# Minibinder substitutions against a GntR C-terminal domain-containing protein

Our target is a GntR C-terminal domain-containing protein from Mobiluncus.

Target sequence: MVSNEYEDYFDTVLYDVFYEAGTMLGGWLVAAKREALARGNIAAAAEYEAEHIAMLDERDDVGAFDRVAQIAKIEQWHVRCAELDAQKVLVAS

Starting binder: SPIKNEELLELLEELIEEAEKVLGKNSRYTNEFKILLKEALEAGDKVAVYRTVKTAARILRKMDPKNAEKFSKLEKKILDALRKV

The predicted pose of the binder on its target:
Amino acid sequence: MVSNEYEDYFDTVLYDVFYEAGTMLGGWLVAAKREALARGNIAAAAEYEAEHIAMLDERDDVGAFDRVAQIAKIEQWHVRCAELDAQKVLVAS
Amino acid sequence: SPIKNEELLELLEELIEEAEKVLGKNSRYTNEFKILLKEALEAGDKVAVYRTVKTAARILRKMDPKNAEKFSKLEKKILDALRKV
């Protein structure tokens, strides 16, 4: 379900939020890669790096004024950040 | 207090002129940049000016990549001037 939170944003404000959601996910993916390397899991580290590069490509591909695509990516990337956060808790236990 | 530095204000006008050339003088997006910058300057909100300028330059580079270096240079001048405020 697309959130109503973003419907009243200026286009430029929405683009900023969209862009920074990708930056936030990138930060989580870098942390996940570093943790995988610390455990010696080279395959997982490579997967996190590939996911990060793919996200950057997706971000570049979304049009500057494509509000629908931007909102969809914000929501997807927030969910992915939450998944990575939850995985961190499970590993720490 | 409102931001009134003349160098910064002149550079911000240059950014708006570039946005008008790329996006259209009466475009919704150019008008948004003007509104956001005016409100941030009146509020003395340097972070809001910084974010609006970063976003504007990013959009201009995406929409008119042949002039990306010009937009990046203007962005740098603006951010340097903003640090002095």
């Amino acid at each position: 379900m697309v959130s109503n939170e973003y419907e009243d944003y200026f286009d430029t404000v929405l683009y900023d939020v969209f862009y920074e959601a990708g930056t936030m996910l990138g930060g989580w993916l870098v942390a996940a890669k570093r943790e995988a390397l610390a455990r010696g899991n080279i395959a997982a580290a490579a997967e996190y790096e590939a996911e990060h590069i793919a996200m950057l490509d997706e971000r570049d591909d979304v049009g500057a004024f494509d509000r629908v695509a931007q909102i969809a990516k914000i929501e997807q990337w927030h969910v992915r950040c939450a998944e990575l956060d939850a995985q961190k808790v499970l590993v720490a236990s | 207090s409102p931001i009134k530095n003349e160098e910064l204000l002149e550079l911000l006008e240059e950014l708006i002129e570039e946005a008008e050339k790329v996006l259209g003088k009466n475009s919704r997006y150019t008008n948004e940049f003007k509104i956001l910058l005016k409100e941030a300057l009146e509020a003395g909100d340097k972070v809001a000016v910084y974010r609006t300028v970063k976003t504007a330059a990013r959009i201009l580079r995406k929409m008119d990549p042949k002039n990306a270096e010009k937009f990046s240079k203007l962005e740098k001048k603006i951010l340097d001037a903003l640090r002095k405020v």

Nothing here comes from measurement: every structure and every effect on binding is a computed prediction.

## E32N

We begin in the binder's second helix, with E32N. Glu32 lies against the target's Phe10 and Asp11, hydrogen bonding to Thr12 and to the backbone of Asp11 and Thr12, despite sharing Asp11's negative charge.

Predicted binding is greatly reduced, and the candidate has no reliable bound position. Asparagine removes the like charge, but is probably too short to keep those hydrogen bonds.

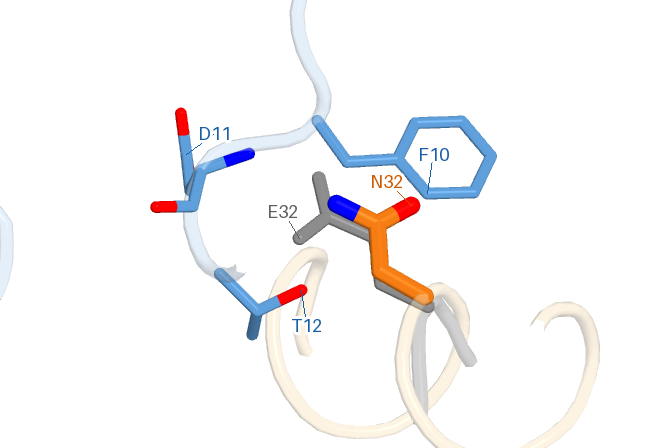
E32N overlaid on the earlier pose, with the old side chain gray, the new one orange, and target Phe10, Asp11 and Thr12 blue. Throughout, dashed lines are the polar contacts of just the one model drawn; the text goes by what most predictions agree on, which may be fewer bonds.

## L36T

One turn along, the binder's Leu36 rests against target Phe10 and Val13. What happens with L36T?

This substitution is predicted to diminish binding sharply, and no convincing complex emerges. Threonine, smaller and more polar, likely covers this hydrophobic patch poorly.

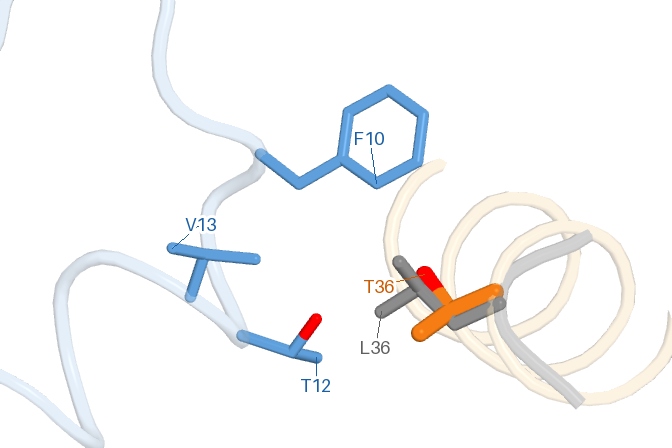
L36T overlaid on the earlier pose, beside target Phe10, Thr12 and Val13.

## T55S

Now we cross to the binder's third helix, where Thr55 touches target Thr12 and Asp16. T55S keeps the hydroxyl and removes a methyl group.

Predicted binding is reduced. The candidate's placement is uncertain, so we can only suspect that the methyl helps fill the space or orient the hydroxyl.

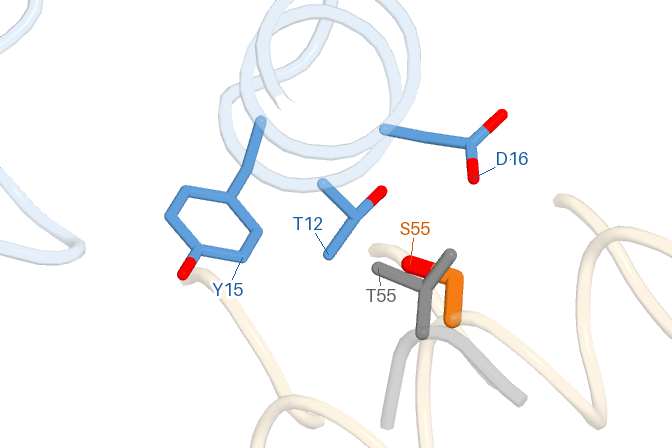
T55S with target Thr12, Tyr15 and Asp16.

## R58K

On the same helix, Arg58 lies along the target's Tyr15 and Tyr19. R58K exchanges one positive side chain for another.

The result is a large reduction in predicted binding, with no dependable pose to inspect. Charge alone seems insufficient; arginine's flat guanidinium group may suit the aromatic rings better.

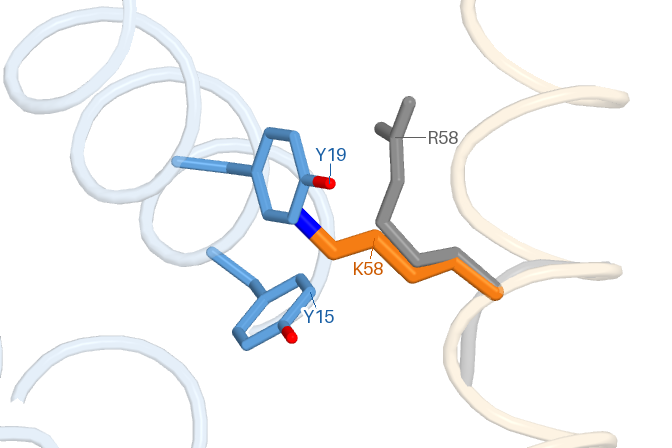
R58K overlaid on the earlier pose, beside target Tyr15 and Tyr19.

## F33L

Back on the second helix, Phe33 touches target Thr12. F33L replaces its ring with a smaller aliphatic group.

Predicted binding is improved, and this candidate becomes the parent sequence, the one we build on. Leu33 has no consistent target contact here, but its neighbors adjust. Binder Tyr29 gains a hydrogen bond to target Thr12, binder Leu36 reaches that same threonine, and binder Thr55 meets target Tyr15. Meanwhile, the binder's Tyr29 and Glu32 stop packing against target Asp11, and Glu32 loses its bond to the Thr12 backbone. Perhaps less bulk lets the helices settle more comfortably.

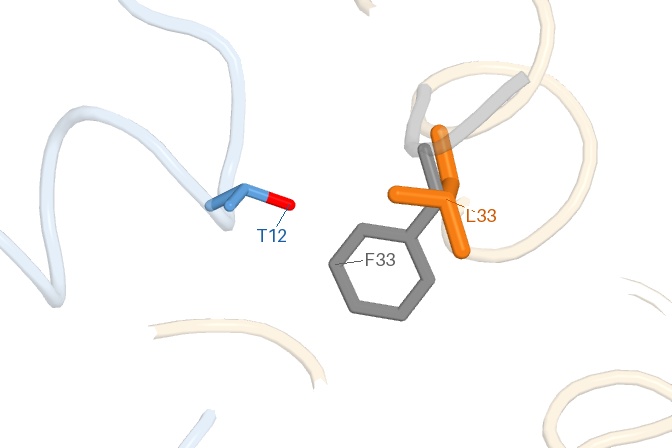
F33L with target Thr12.

## R28K

Earlier in that helix, Arg28 forms a salt bridge with target Asp11 while sitting near the target's positive Arg67. We try R28K.

The substitution is predicted to boost binding, so it joins F33L in the parent sequence. Both the salt bridge and the nearby like charge remain, and binder Thr55 gains a hydrogen bond to target Asp16. The benefit may come from a small shift in seating, since the local contacts don't explain it.

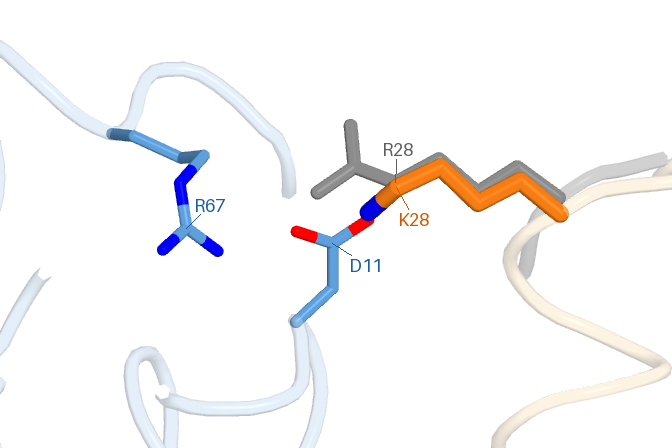
R28K with target Asp11 and Arg67.

## R58V

Let's return to binder Arg58, still against target Tyr15 and Tyr19. R58V offers them a short hydrophobic side chain.

Here predicted binding is reduced. Valine touches both tyrosines, but binder Tyr29 loses its hydrogen bond to target Thr12, and binder Ile59 parts from target Phe65. Simply touching the rings is apparently no substitute for arginine's reach and shape.

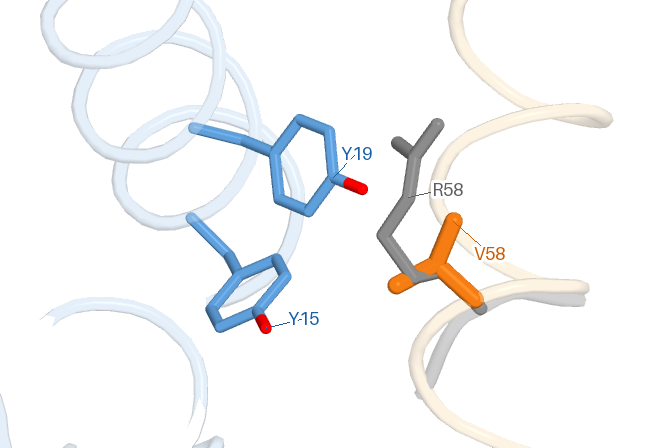
R58V with target Tyr15 and Tyr19.

## M63F

Farther along the third helix, Met63 leans on target Phe65. M63F puts one aromatic ring next to another.

Predicted binding is strongly reduced. The new ring still meets Phe65, but the hydrogen bonds from binder Tyr29 to target Thr12 and from binder Thr55 to target Asp16 disappear. A rigid ring may displace the binder where flexible methionine adapts.

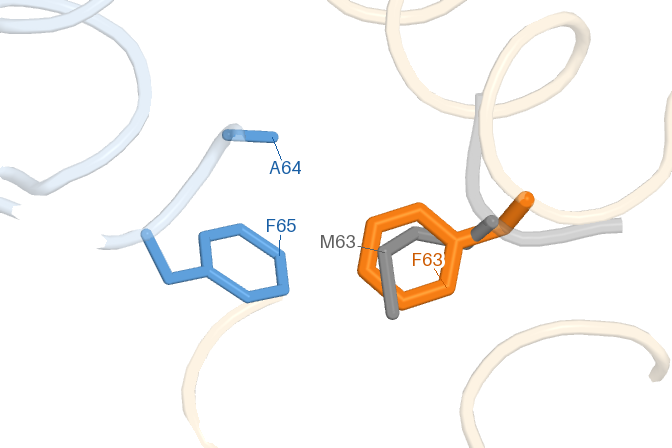
M63F with target Ala64 and Phe65.

## K62M

Next door, binder Lys62 hydrogen bonds to the backbone of target Asp60 and Val62 and lies across Gly63 and Ala64 in the target's loop. K62M keeps a long side chain but drops the amine.

This is predicted to diminish binding severely, leaving the bound arrangement unresolved. The likely reason is that methionine cannot donate hydrogen bonds to backbone carbonyls.

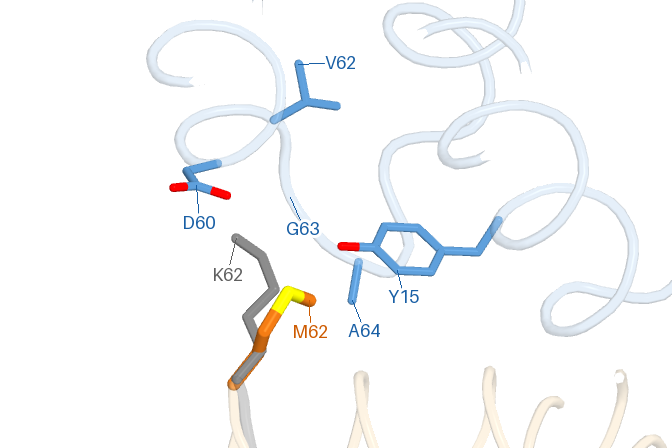
K62M overlaid on the earlier pose, beside target Tyr15, Asp60, Val62, Gly63 and Ala64.

## T55H

In the parent sequence, Thr55 now nestles among target Thr12, Tyr15 and Asp16, hydrogen bonding to the aspartate. T55H introduces a polar ring.

We see greatly reduced predicted binding and no trustworthy pose. Histidine is plausibly too bulky for a space that fits threonine.

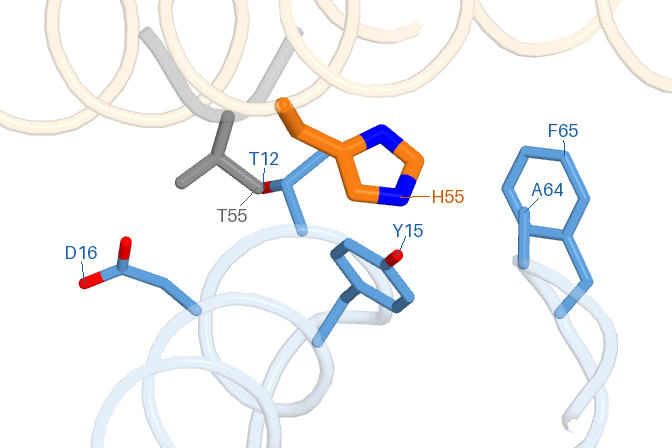
T55H with target Thr12, Tyr15, Asp16, Ala64 and Phe65.

## T55N

What about T55N? A small amide now replaces the binder threonine that bonds to target Asp16 and touches Thr12 and Tyr15.

Predicted binding is again much reduced. Asn55 bonds to the target's Thr12 backbone and touches Asp16, but gives up the Asp16 hydrogen bond and the Tyr15 contact. Binder Arg58 gains a salt bridge to target Glu20, while binder Tyr29 loses its bond to target Thr12 and binder Ile59 leaves target Phe65. Together with serine and histidine, this suggests that threonine's compact, branched shape matters.

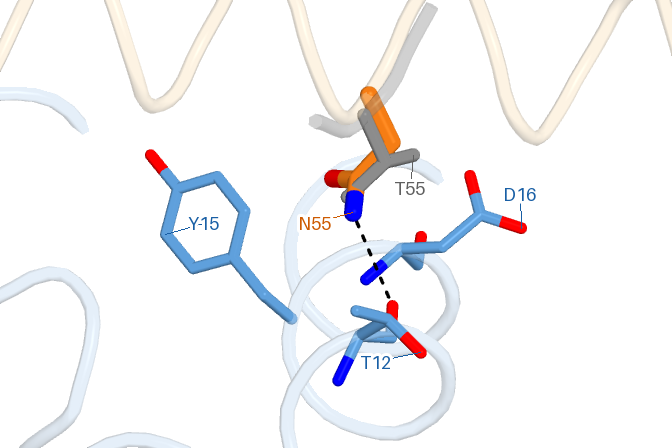
T55N with target Thr12, Tyr15 and Asp16.

## R51Y

One turn earlier, the binder's Arg51 makes a salt bridge with target Asp16. The next candidate carries R51Y.

Tyrosine is predicted to diminish binding substantially. It only grazes Asp16, and losing the charge pairing probably accounts for the cost.

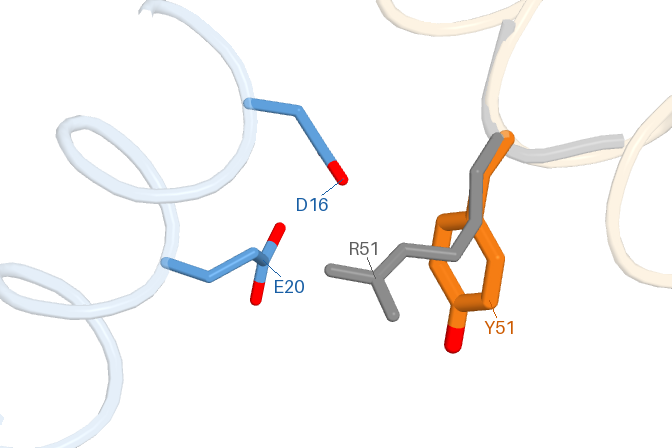
R51Y with target Asp16 and Glu20.

## L36F

On the second helix, Leu36 now contacts target Phe10, Thr12 and Val13. L36F enlarges this hydrophobic side chain.

Predicted binding is reduced. Phe36 keeps Phe10 and Val13 but loses Thr12, and the binder's Tyr29 and Thr55 lose their hydrogen bonds to the target. Recalling L36T, we can infer that this patch favors a hydrophobic group of about leucine's size.

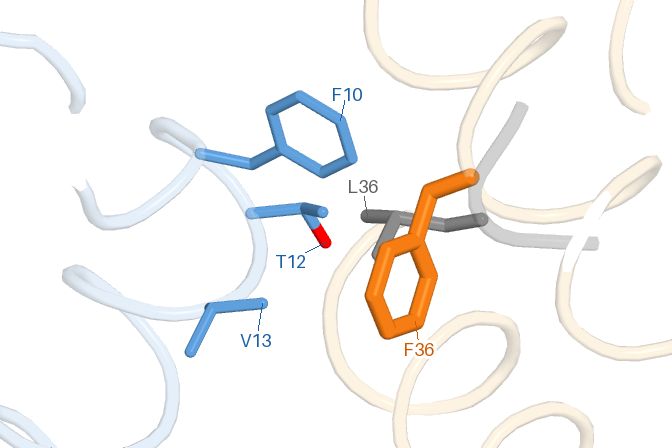
L36F with target Phe10, Thr12 and Val13.

## Y29Q

On the same helix, Tyr29 touches target Asp11, Thr12 and Phe65 in the parent sequence, with a hydrogen bond to Thr12. Y29Q trades the ring for a flexible amide.

Predicted binding is greatly improved, and we carry Y29Q forward. Gln29 hydrogen bonds to Asp11 and stays against Phe65. The binder's Lys28 and Glu32 now pack against target Asp11, and Glu32 regains its bond to the Thr12 backbone, although binder Leu36 and Thr55 lose touch with Thr12. The slimmer side chain may let this helix sit closer around Asp11.

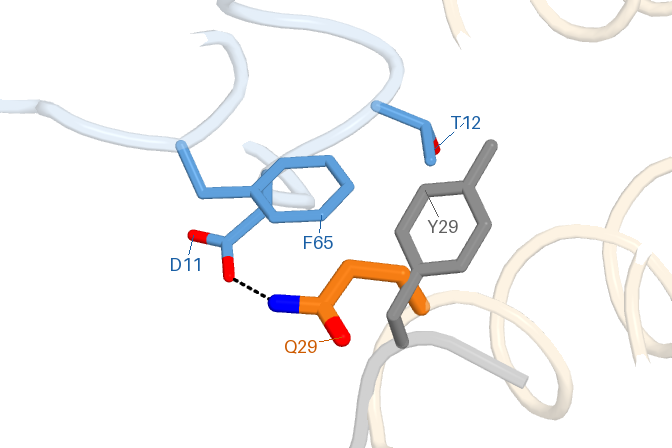
Y29Q with target Asp11, Thr12 and Phe65.

## R58K with Gln29 in place

In this new parent sequence, Arg58 lies against target Tyr15 and Tyr19 and also forms a salt bridge with Glu20. We try R58K in this setting.

The candidate shows reduced predicted binding. Lys58 pairs with target Asp16 and Glu20 and keeps Tyr19, but leaves Tyr15, which binder Lys62 now touches. Extra charge pairing apparently does not make up for arginine's fit across the rings.

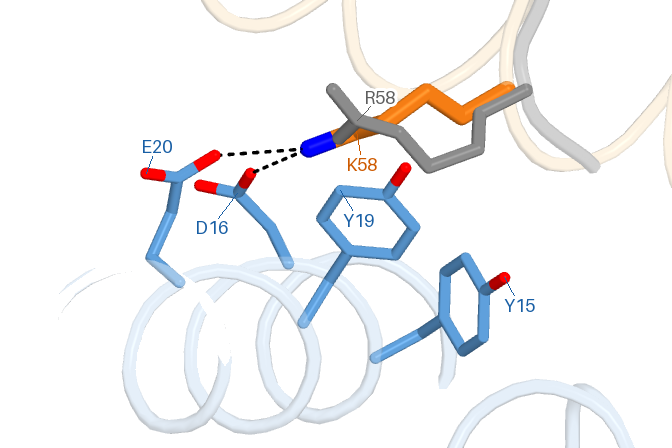
R58K with target Tyr15, Asp16, Tyr19 and Glu20.

## R58Q

R58Q puts a neutral amide in place of that same binder arginine, beside target Tyr15, Tyr19 and Glu20.

This too is predicted to diminish binding. Gln58 retains only Tyr19, so the loss probably reflects both the missing Tyr15 contact and the missing salt bridge.

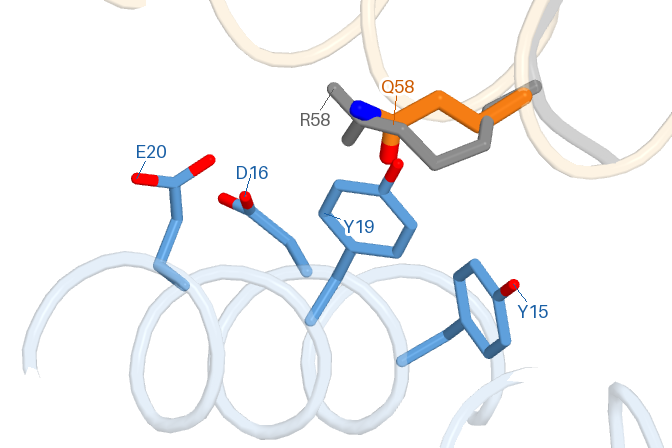
R58Q with target Tyr15, Asp16, Tyr19 and Glu20.

## The resulting design and what the predictions favor

The best candidate overall is R28K+Y29Q+F33L, with greatly improved predicted binding over the start and a confidently modelled interface.

Final binder: SPIKNEELLELLEELIEEAEKVLGKNSKQTNELKILLKEALEAGDKVAVYRTVKTAARILRKMDPKNAEKFSKLEKKILDALRKV

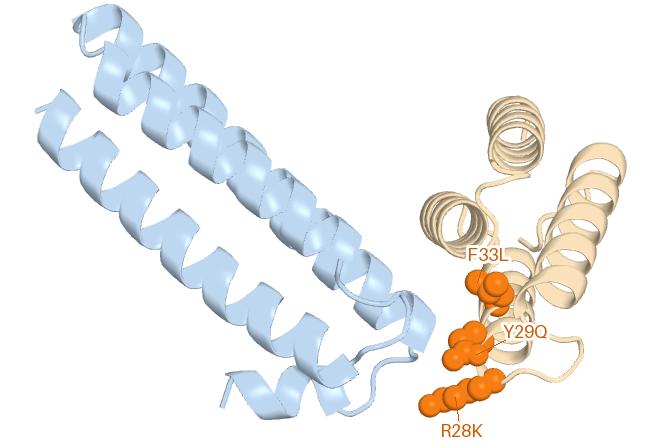
The whole final complex, with the target pale blue, the binder pale orange and the side chains of R28K+Y29Q+F33L as orange spheres.

So what does this target want? On the binder's second helix, the predictions favor polar partners for target Asp11 and Thr12: lysine at 28 for a salt bridge, glutamine at 29 for a hydrogen bond, and glutamate at 32 to reach the backbone. They favor moderately sized hydrophobic residues alongside, with Leu36 against target Phe10 and Val13, and Leu33, which touches target Thr12 in the final model.

On the third helix, they favor Arg51 and a compact Thr55 facing target Asp16, Arg58 spanning target Tyr15, Tyr19 and Glu20, and Lys62 donating hydrogen bonds to the target's backbone. The binder's Leu23, Ile35 and Ile59 add hydrophobic packing, though no candidate varies them.

The predictions argue against removing the charge at binder positions 32, 51 or 62, shrinking 36 or 55, and placing rings at 29, 33, 36, 51, 55 or 63. Even a conservative substitution depends on its surroundings: lysine in place of arginine improves predicted binding at 28 and reduces it at 58.